Researcher: The target is aminopeptidase YpdF from Agathobaculum sp.: MLRFGAERLSFEPIVVSGPNGSLPHGVPGRRRVEKGDFITMDFGCVADGYCSDMTRTVGVGQVSEEMEGVYRVVLEAQLAGIAAARAGVPGKDIDAAARQVIERAGYGDYFGHGFGHSLGLEIHESPNANSAEEQPLPAGAVISAEPGIYLPGRFGVRIEDVIVLTEAGCDNLTRAPKELILL

The starting design is a 69-residue minibinder: DAEKIIQLFLDSFIELNDTLKEILDKNKHKMSKSEYKRRKSRIDARKKRGEKFFEKLLKQLANDDDDDN

Predicted complex (target, then binder):
């Protein structure tokens, strides 16, 4: 597995727009932000590439109808996964709830990672919420909820929250707005 | 406006990381002292890095408003 170097994340502006936004691990680029772009703001990304605890995608000015539609699909997928998340549910079933939304919208080939991963704050090795995870997640599990759609060479959307599983569902620890915001 | 939205993102980011640290603290007896320190340091570093980014962005947005006058 390739990894980024430890100094890759000096504190540089995080602007992933146009073709760069189509990468799941958005890399800061030299392309200027333009009207019609998405910007993915992804924090805590370090050498391992999956380290952000919060991601938001916003638009600049006015975005296309296709971009708005893809944003809605990602948000709907995230809400479906969060709604399926509760103690005792296998990680694969949480992932499937979100993935089915993206697949039904026709974007299944463009969501190439799991719904979420364990942050490991409550036990040493918690199961993840991905398509391979057959074990149920325990109460108190802290996981990310981060579906995305990435259209190669065009744009991408990711929305990431952190949730805590409970017996009745989950508590969402991320309070940032999730409706599509245009700057 | 853009400044208010970015402020909301910053506030939410701070709150999230503070909550994650509280969860880690509640579970520190389940891990070694060195593992606890390592995980706490990761949370603190992410929080500090994000705070600097958002504060810099907010300053740039405020300067742009001044330039519009």
């Amino acid at each position: 597995m390739l990894r980024f170097g430890a100094e890759r994340l000096s504190f540089e502006p995080i602007v992933v727009s146009g073709p760069n936004g189509s990468l799941p691990h958005g890399v800061p680029g030299r392309r200027r932000v333009e009207k019609g772009d998405f910007i993915t703001m992804d924090f805590g990304c370090v050498a391992d590439g999956y380290c952000s605890d919060m991601t938001r995608t916003v638009g600049v000015g006015q975005v296309s109808e296709e971009m708005e539609g893809v944003y809605r699909v990602v948000l709907e997928a995230q809400l479906a996964g969060i709604a399926a998340a509760r103690a005792g549910v296998p990680g694969k079933d949480i992932d499937a709830a979100a993935r089915q939304v993206i697949e039904r919208a026709g974007y299944g080939d463009y969501f190439g990672h799991g719904f979420g991963h364990s942050l490991g704050l409550e036990i040493h090795e918690s199961p993840n919420a991905n398509s391979a995870e057959e074990q149920p997640l325990p109460a108190g599990a802290v996981i990310s909820a981060e579906p995305g759609i990435y259209l190669p060479g065009r744009f991408g959307v990711r929305i990431e929250d952190v949730i805590v599983l409970t017996e009745a569902g989950c508590d969402n620890l991320t309070r940032a707005p999730k409706e599509l915001i245009l700057l | 406006d853009a400044e208010k939205i970015i402020q909301l993102f910053l506030d939410s980011f701070i709150e999230l990381n503070d909550t994650l640290k509280e969860i880690l603290d509640k579970n520190k007896h389940k891990m070694s002292k060195s593992e606890y320190k390592r995980r706490k340091s990761r949370i603190d570093a992410r929080k500090k890095r994000g705070e600097k980014f958002f504060e810099k962005l907010l300053k740039q947005l405020a300067n742009d408003d001044d330039d519009d006058n």

Where does it sit?

Modeller: Its first helix runs from target Ile181 across Met54 and Leu173 to Leu121, while its second lies beside target Phe11, Phe43 and Asp53. All structures and outcomes here are computed predictions, untested by experiment. Each mutant edits the best binder so far, the template.

Researcher: What about N17H with R49A? Asn17 grazes target Asp53, and Arg49 rests on target Phe11.

Modeller: Predicted binding is unchanged, so the template stays. Neither replacement holds a contact, suggesting the old ones matter little here.

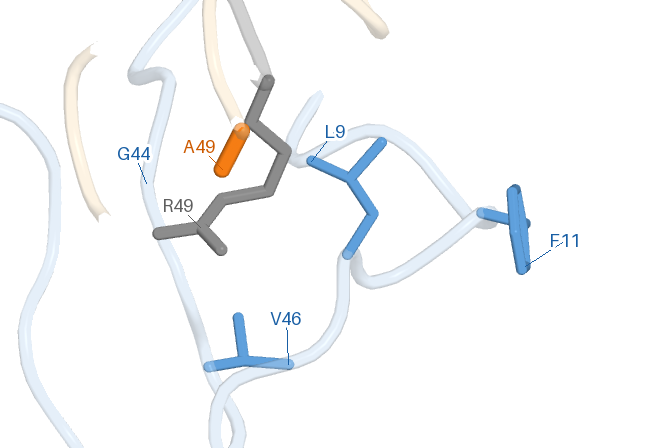
R49A near target Phe11 and Val46, with the old side chain gray, the new orange and target residues blue. Here and below, any dashes link polar atoms that lie close in one sampled model; the text follows the consensus of the predictions, so the two can differ.

Researcher: And T19M with K52F? Thr19 touches target Leu173, while Lys52 has no steady partner.

Modeller: The mutant is level by the score. Met19 meets the same leucine and Phe52 finds nothing, so the extra hydrophobic surface seems unused.

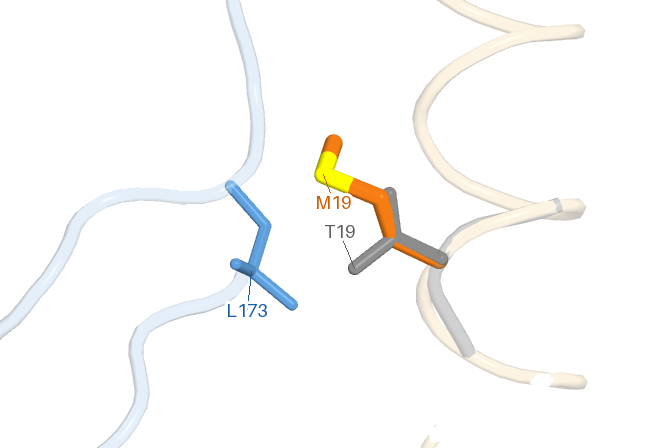
T19M beside target Leu173.

Researcher: Take F9R, E15D, L16V and N17Q. Phe9 nestles among target residues including Met54, Arg56 and Val58. Glu15 pairs with target Arg175, and Leu16 contacts target Asp53, Val162 and Leu173.

Modeller: That is a large predicted loss. Arg9 gives up most of the ring's contacts and puts positive charge beside target Arg56. This is the likeliest cause, though Asp15 also loses the salt bridge.

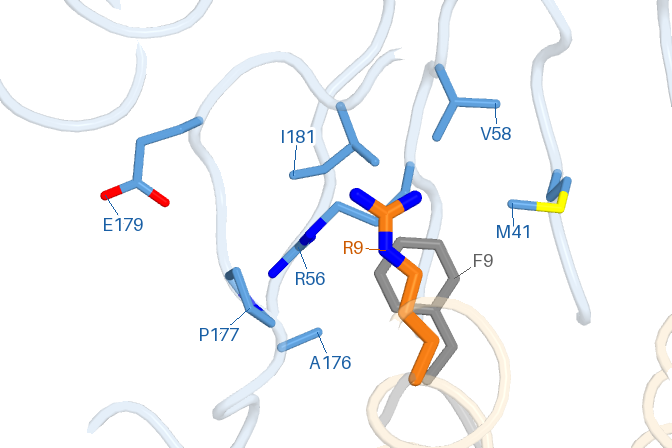
F9R among target Arg56, Val58 and Pro177.

Researcher: What of E15Y, L16Q, K30L and R49Q? These replace that salt bridge, the same leucine, a lysine skimming target Glu122 and the arginine on target Phe11.

Modeller: Predicted affinity decreases. Tyr15, Gln16 and Gln49 all form hydrogen bonds, and Leu30 reaches target Ile123. Those may not repay losing a charge pair and putting an amide against hydrophobic target Val162.

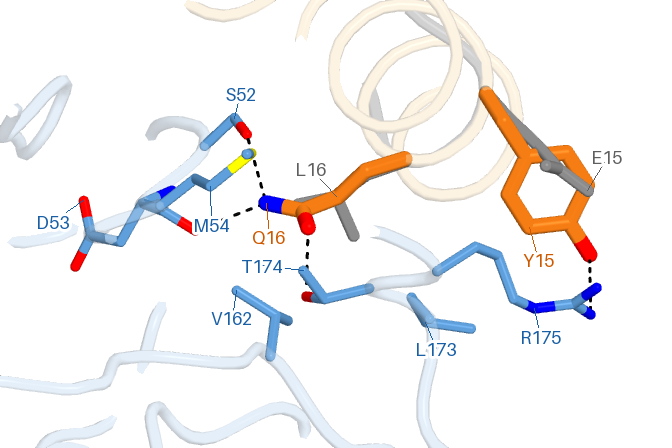
L16Q and E15Y near target Val162, Thr174 and Arg175.

Researcher: Suppose E15D comes with R42T, whose arginine only brushes target Asp48.

Modeller: Predicted affinity holds steady. Asp15 keeps the salt bridge to target Arg175 this time, so either acid appears workable.

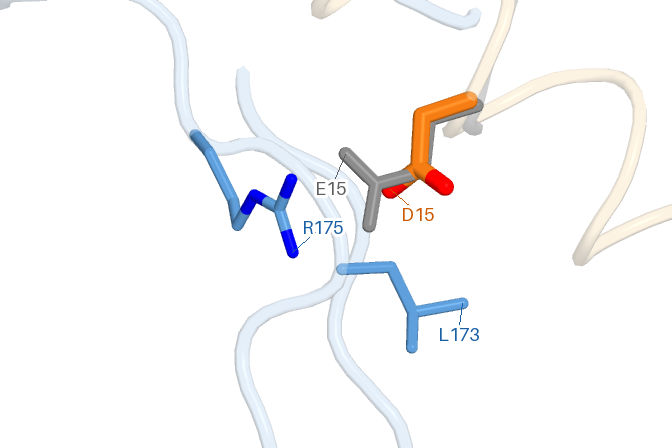
E15D beside target Leu173 and Arg175.

Researcher: How about L24Y and F53Y? Leu24 touches target Leu121, and Phe53 lies against target Pro13, Ile14 and Phe43.

Modeller: The mutant is inferior by the score. The binder sits differently, with Tyr53 on target Pro28 and Tyr24 reaching target Tyr50. Perhaps the original arrangement cannot accommodate the added bulk or hydroxyls.

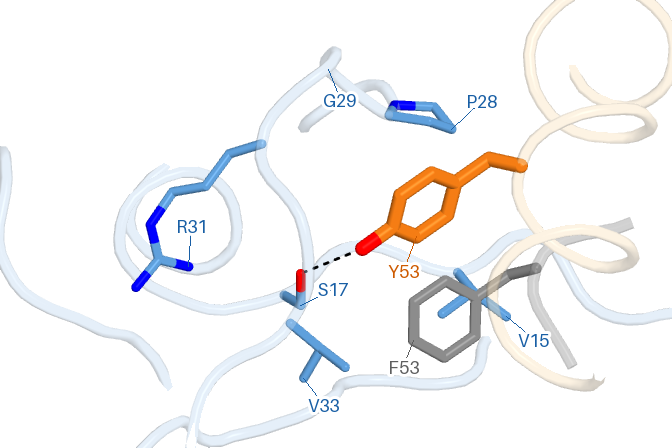
F53Y near target Val15 and Pro28, with the old binder overlaid on the new pose.

Researcher: Consider F13V, L20I, G50S and F53K. Besides that same ring, these alter Phe13 on target Phe43 and Met54, Leu20 on target Leu119 and Leu121, and an unengaged glycine.

Modeller: Predicted binding is reduced. The binder shifts, with Ser50 hydrogen bonding to target Asp53 and Lys53 to the backbone of target Phe43. Removing two rings from a hydrophobic surface probably outweighs those bonds.

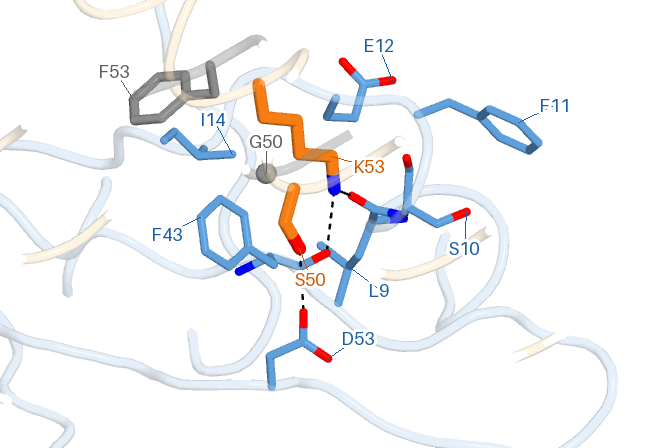
F53K and G50S near target Ile14, Phe43 and Asp53.

Researcher: And I5E with L8Q? The old residues lean on target Ile181 and Pro177, respectively.

Modeller: Predicted binding is improved, and this becomes the template. Both replacements keep their partners, while binder Ile6 gains target Leu183 and binder Phe53 gains target Met41. Polar groups may suit this edge, but the contacts give no clear explanation.

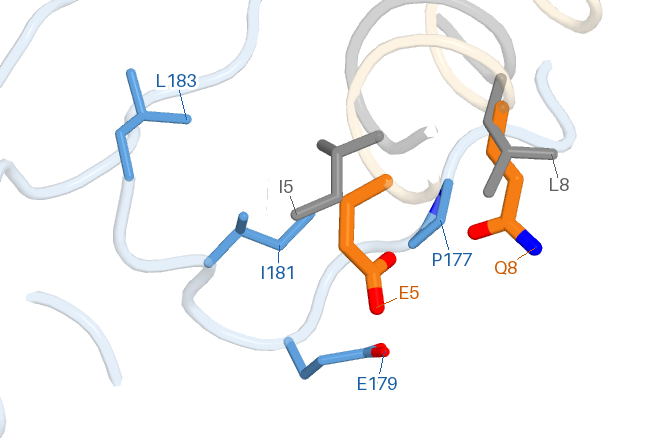
I5E and L8Q beside target Pro177 and Ile181.

Researcher: What about E5T, F9W, F53M and Q60A? Glu5 touches target Ile181, Phe9 occupies its pocket, Phe53 now meets target Val15, Met41 and Phe43, and Gln60 has no lasting contact.

Modeller: Predicted affinity increases, and all four edits enter the template. Trp9 reaches target Phe43 and hydrogen bonds to the backbone of target Pro177, a residue Thr5 also touches. Met53 fits among target Phe11, Ile14, Met41 and Phe43, and Ala60 meets target Phe4 and Leu9. The indole's breadth and NH donor plausibly help, though no edit is isolated.

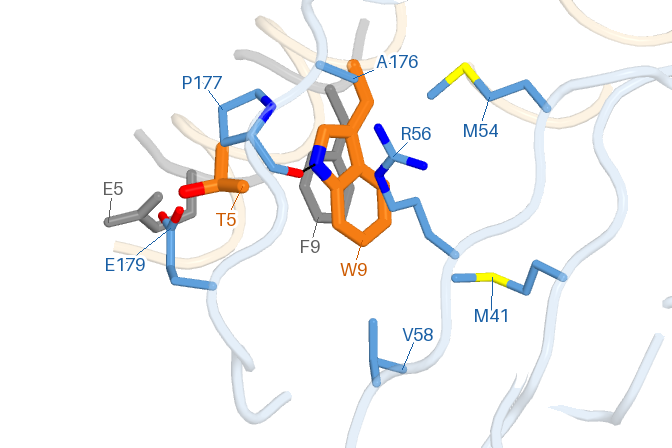
F9W and E5T near target Met54, Val58 and Pro177.

Researcher: Take A2R and L61I. Ala2 hovers near target Leu183, and Leu61 contacts both that leucine and target Phe4.

Modeller: There is no predicted gain or loss. Arg2 settles on target Leu183 while Ile61 loses target Phe4, possibly an even trade.

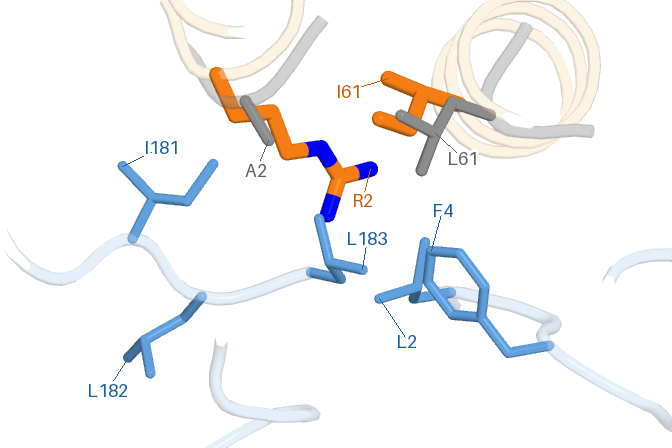
A2R and L61I near target Phe4 and Leu183.

Researcher: How do R39K and K47H fare? Arg39 hydrogen bonds to the backbone of target Gly120, and Lys47 lacks a regular partner.

Modeller: They tie with the template by the score. Lys39 supplies the same bond and His47 stays unengaged, which probably explains it.

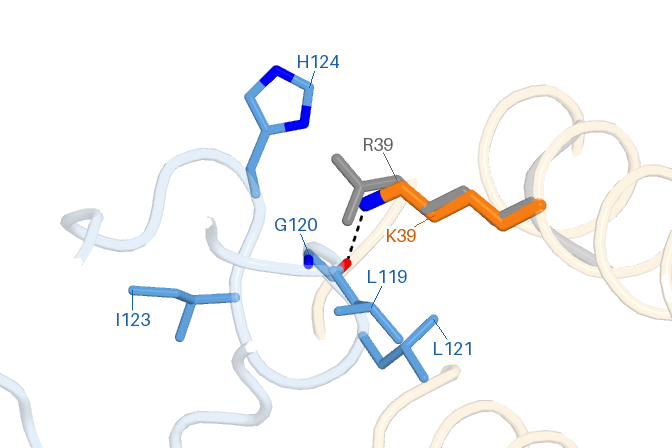
R39K beside target Gly120 and His124.

Researcher: What of I23T, M31R, R42H and D64E? On the target, Ile23 contacts Leu121 and Val142, loop residue Met31 meets Ile123, Arg42 meets Tyr50, and Asp64 grazes Phe4.

Modeller: They bring a predicted loss. Thr23 scarcely reaches its partners, while Arg31 swaps target Ile123 for backbone bonds to target Gly120 and Leu121. His42 keeps its contact and Glu64 has none. Thinner hydrophobic packing may be responsible.

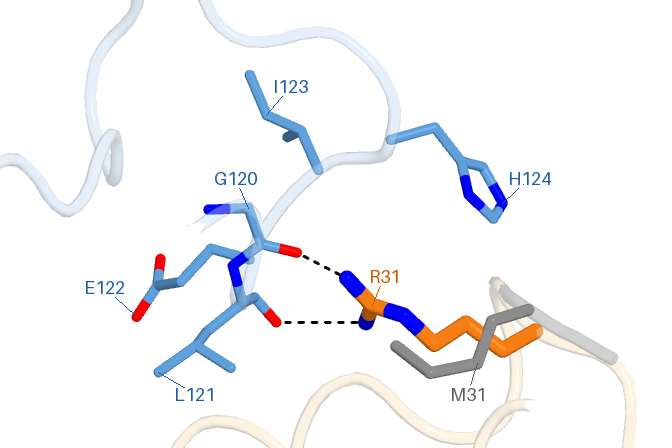
M31R near target Gly120, Leu121 and Ile123.

Researcher: And A2R with R39K, replacing the alanine near target Leu183 and the arginine bonded to target Gly120?

Modeller: Predicted binding is essentially unchanged. Lys39 preserves the bond and Arg2 gains the leucine, while binder Ala60 loses target Phe4. Both edits seem tolerated, but neither is carried forward.

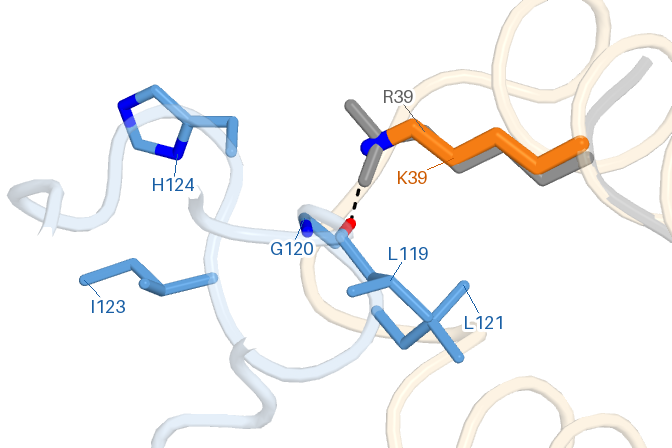
R39K near target Leu119, Gly120 and Leu121.

Researcher: Consider R49W and G50N. Arg49 now bonds to the backbone of target Gly44 and Cys45 and rests on target Val46. Gly50 skims target Phe43 and Gly44.

Modeller: By the score, this is inferior. Asn50 bonds to target Gly44, but Trp49 makes only glancing contact, and binder Met53 loses target Phe11 and Phe43. Either the lost arginine bonds or crowding at position 50 could explain it.

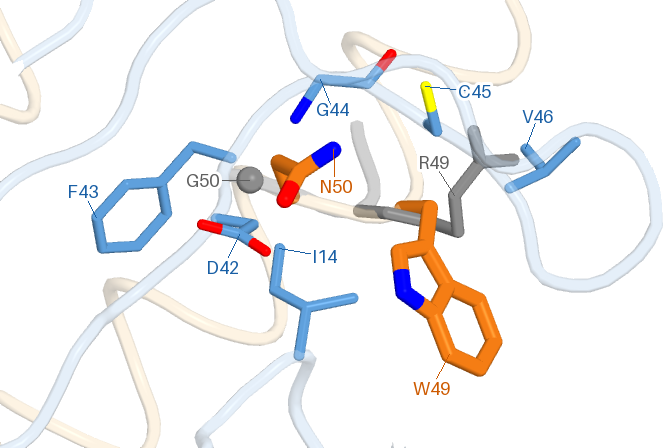
R49W and G50N beside target Phe43, Gly44 and Cys45.

Researcher: What about T5I and W9F? Thr5 touches target Pro177 and Ile181, and Trp9 bonds to that proline's backbone.

Modeller: Predicted affinity decreases. Phe9 stays in the pocket but cannot donate the hydrogen bond, and Ile5 loses the proline. Either could contribute.

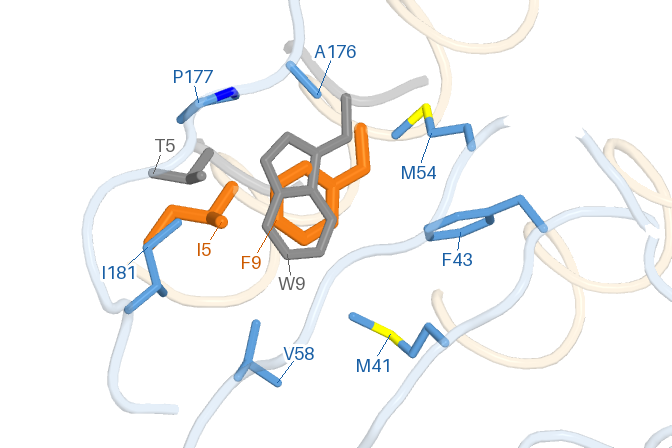
W9F and T5I near target Phe43, Pro177 and Ile181.

Researcher: Suppose W9F comes with R46N instead. Arg46 lies on target Gly44 and forms a salt bridge with target Asp53.

Modeller: Again, predicted binding is reduced. The short, neutral Asn46 loses the bridge, and the indole's bond is gone. Both reversions point toward tryptophan at position 9, although each includes another edit.

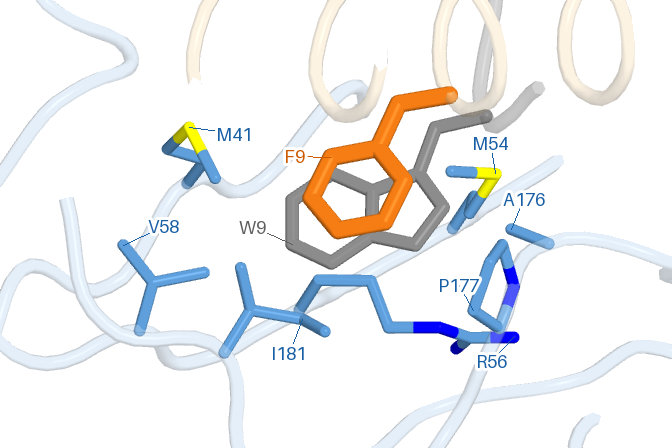
W9F among target Met54, Val58 and Pro177.

Researcher: Take M31E, R39A, R49M and L57Y. On the target, Met31 touches Ile123, both arginines bond to backbone, and Leu57 sits against Phe4, Phe11 and Met41.

Modeller: Predicted affinity decreases sharply. Glu31 and Ala39 disengage, Met49 only brushes target Cys45, and Tyr57 keeps just target Met41. Weakening several anchors together probably accounts for the size of the drop.

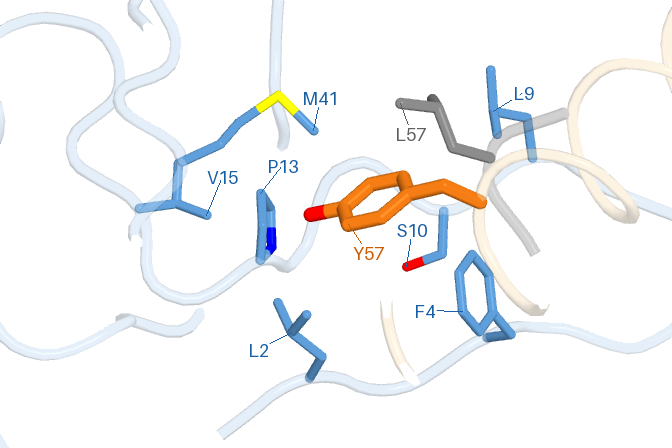
L57Y near target Phe4, Leu9 and Met41.

Researcher: And L16A with L57V? Leu16 covers target Val162 and Leu173, and Leu57 has those same partners.

Modeller: The result is a predicted loss. Ala16 retains only target Leu173, and Val57 hardly reaches target Met41. The smaller side chains likely leave hydrophobic space unfilled.

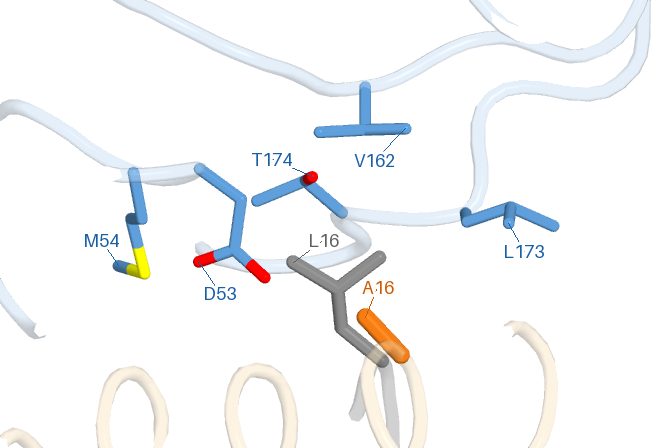
L16A beside target Val162 and Leu173.

Researcher: Which design is best overall?

Modeller: The template carrying I5T, L8Q, F9W, F53M and Q60A relative to the start. It is superior to the start by the score, and its interface is confidently predicted: DAEKTIQQWLDSFIELNDTLKEILDKNKHKMSKSEYKRRKSRIDARKKRGEKMFEKLLKALANDDDDDN

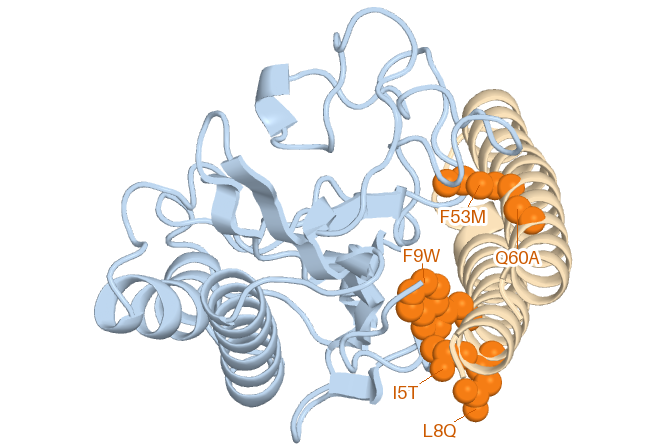
The final complex, with the target pale blue, the binder pale orange and side chains that differ from the start as orange spheres.

Researcher: What does this target want from a binder?

Modeller: Since the edits come in groups, preferences at single positions are inferences. On the first helix, the predictions favor tryptophan at 9, filling the pocket and bonding to target Pro177. They also favor substantial hydrophobic side chains at 13, 16, 20 and 23, and an acid at 15 facing target Arg175. Binder positions 5 and 8 accept polar residues.

Beyond that helix, they favor methionine at 31, arginine or lysine at 39, and arginines at 46 and 49 for target Asp53 and the backbone around target Gly44. Binder Met53, Leu57 and Ala60 cover the hydrophobic patch around target Phe4 and Phe11.

They disfavor positive charge beside target Arg56, shrinking the binder's leucines at 16 and 57, and trading central hydrophobic packing for extra hydrogen bonds.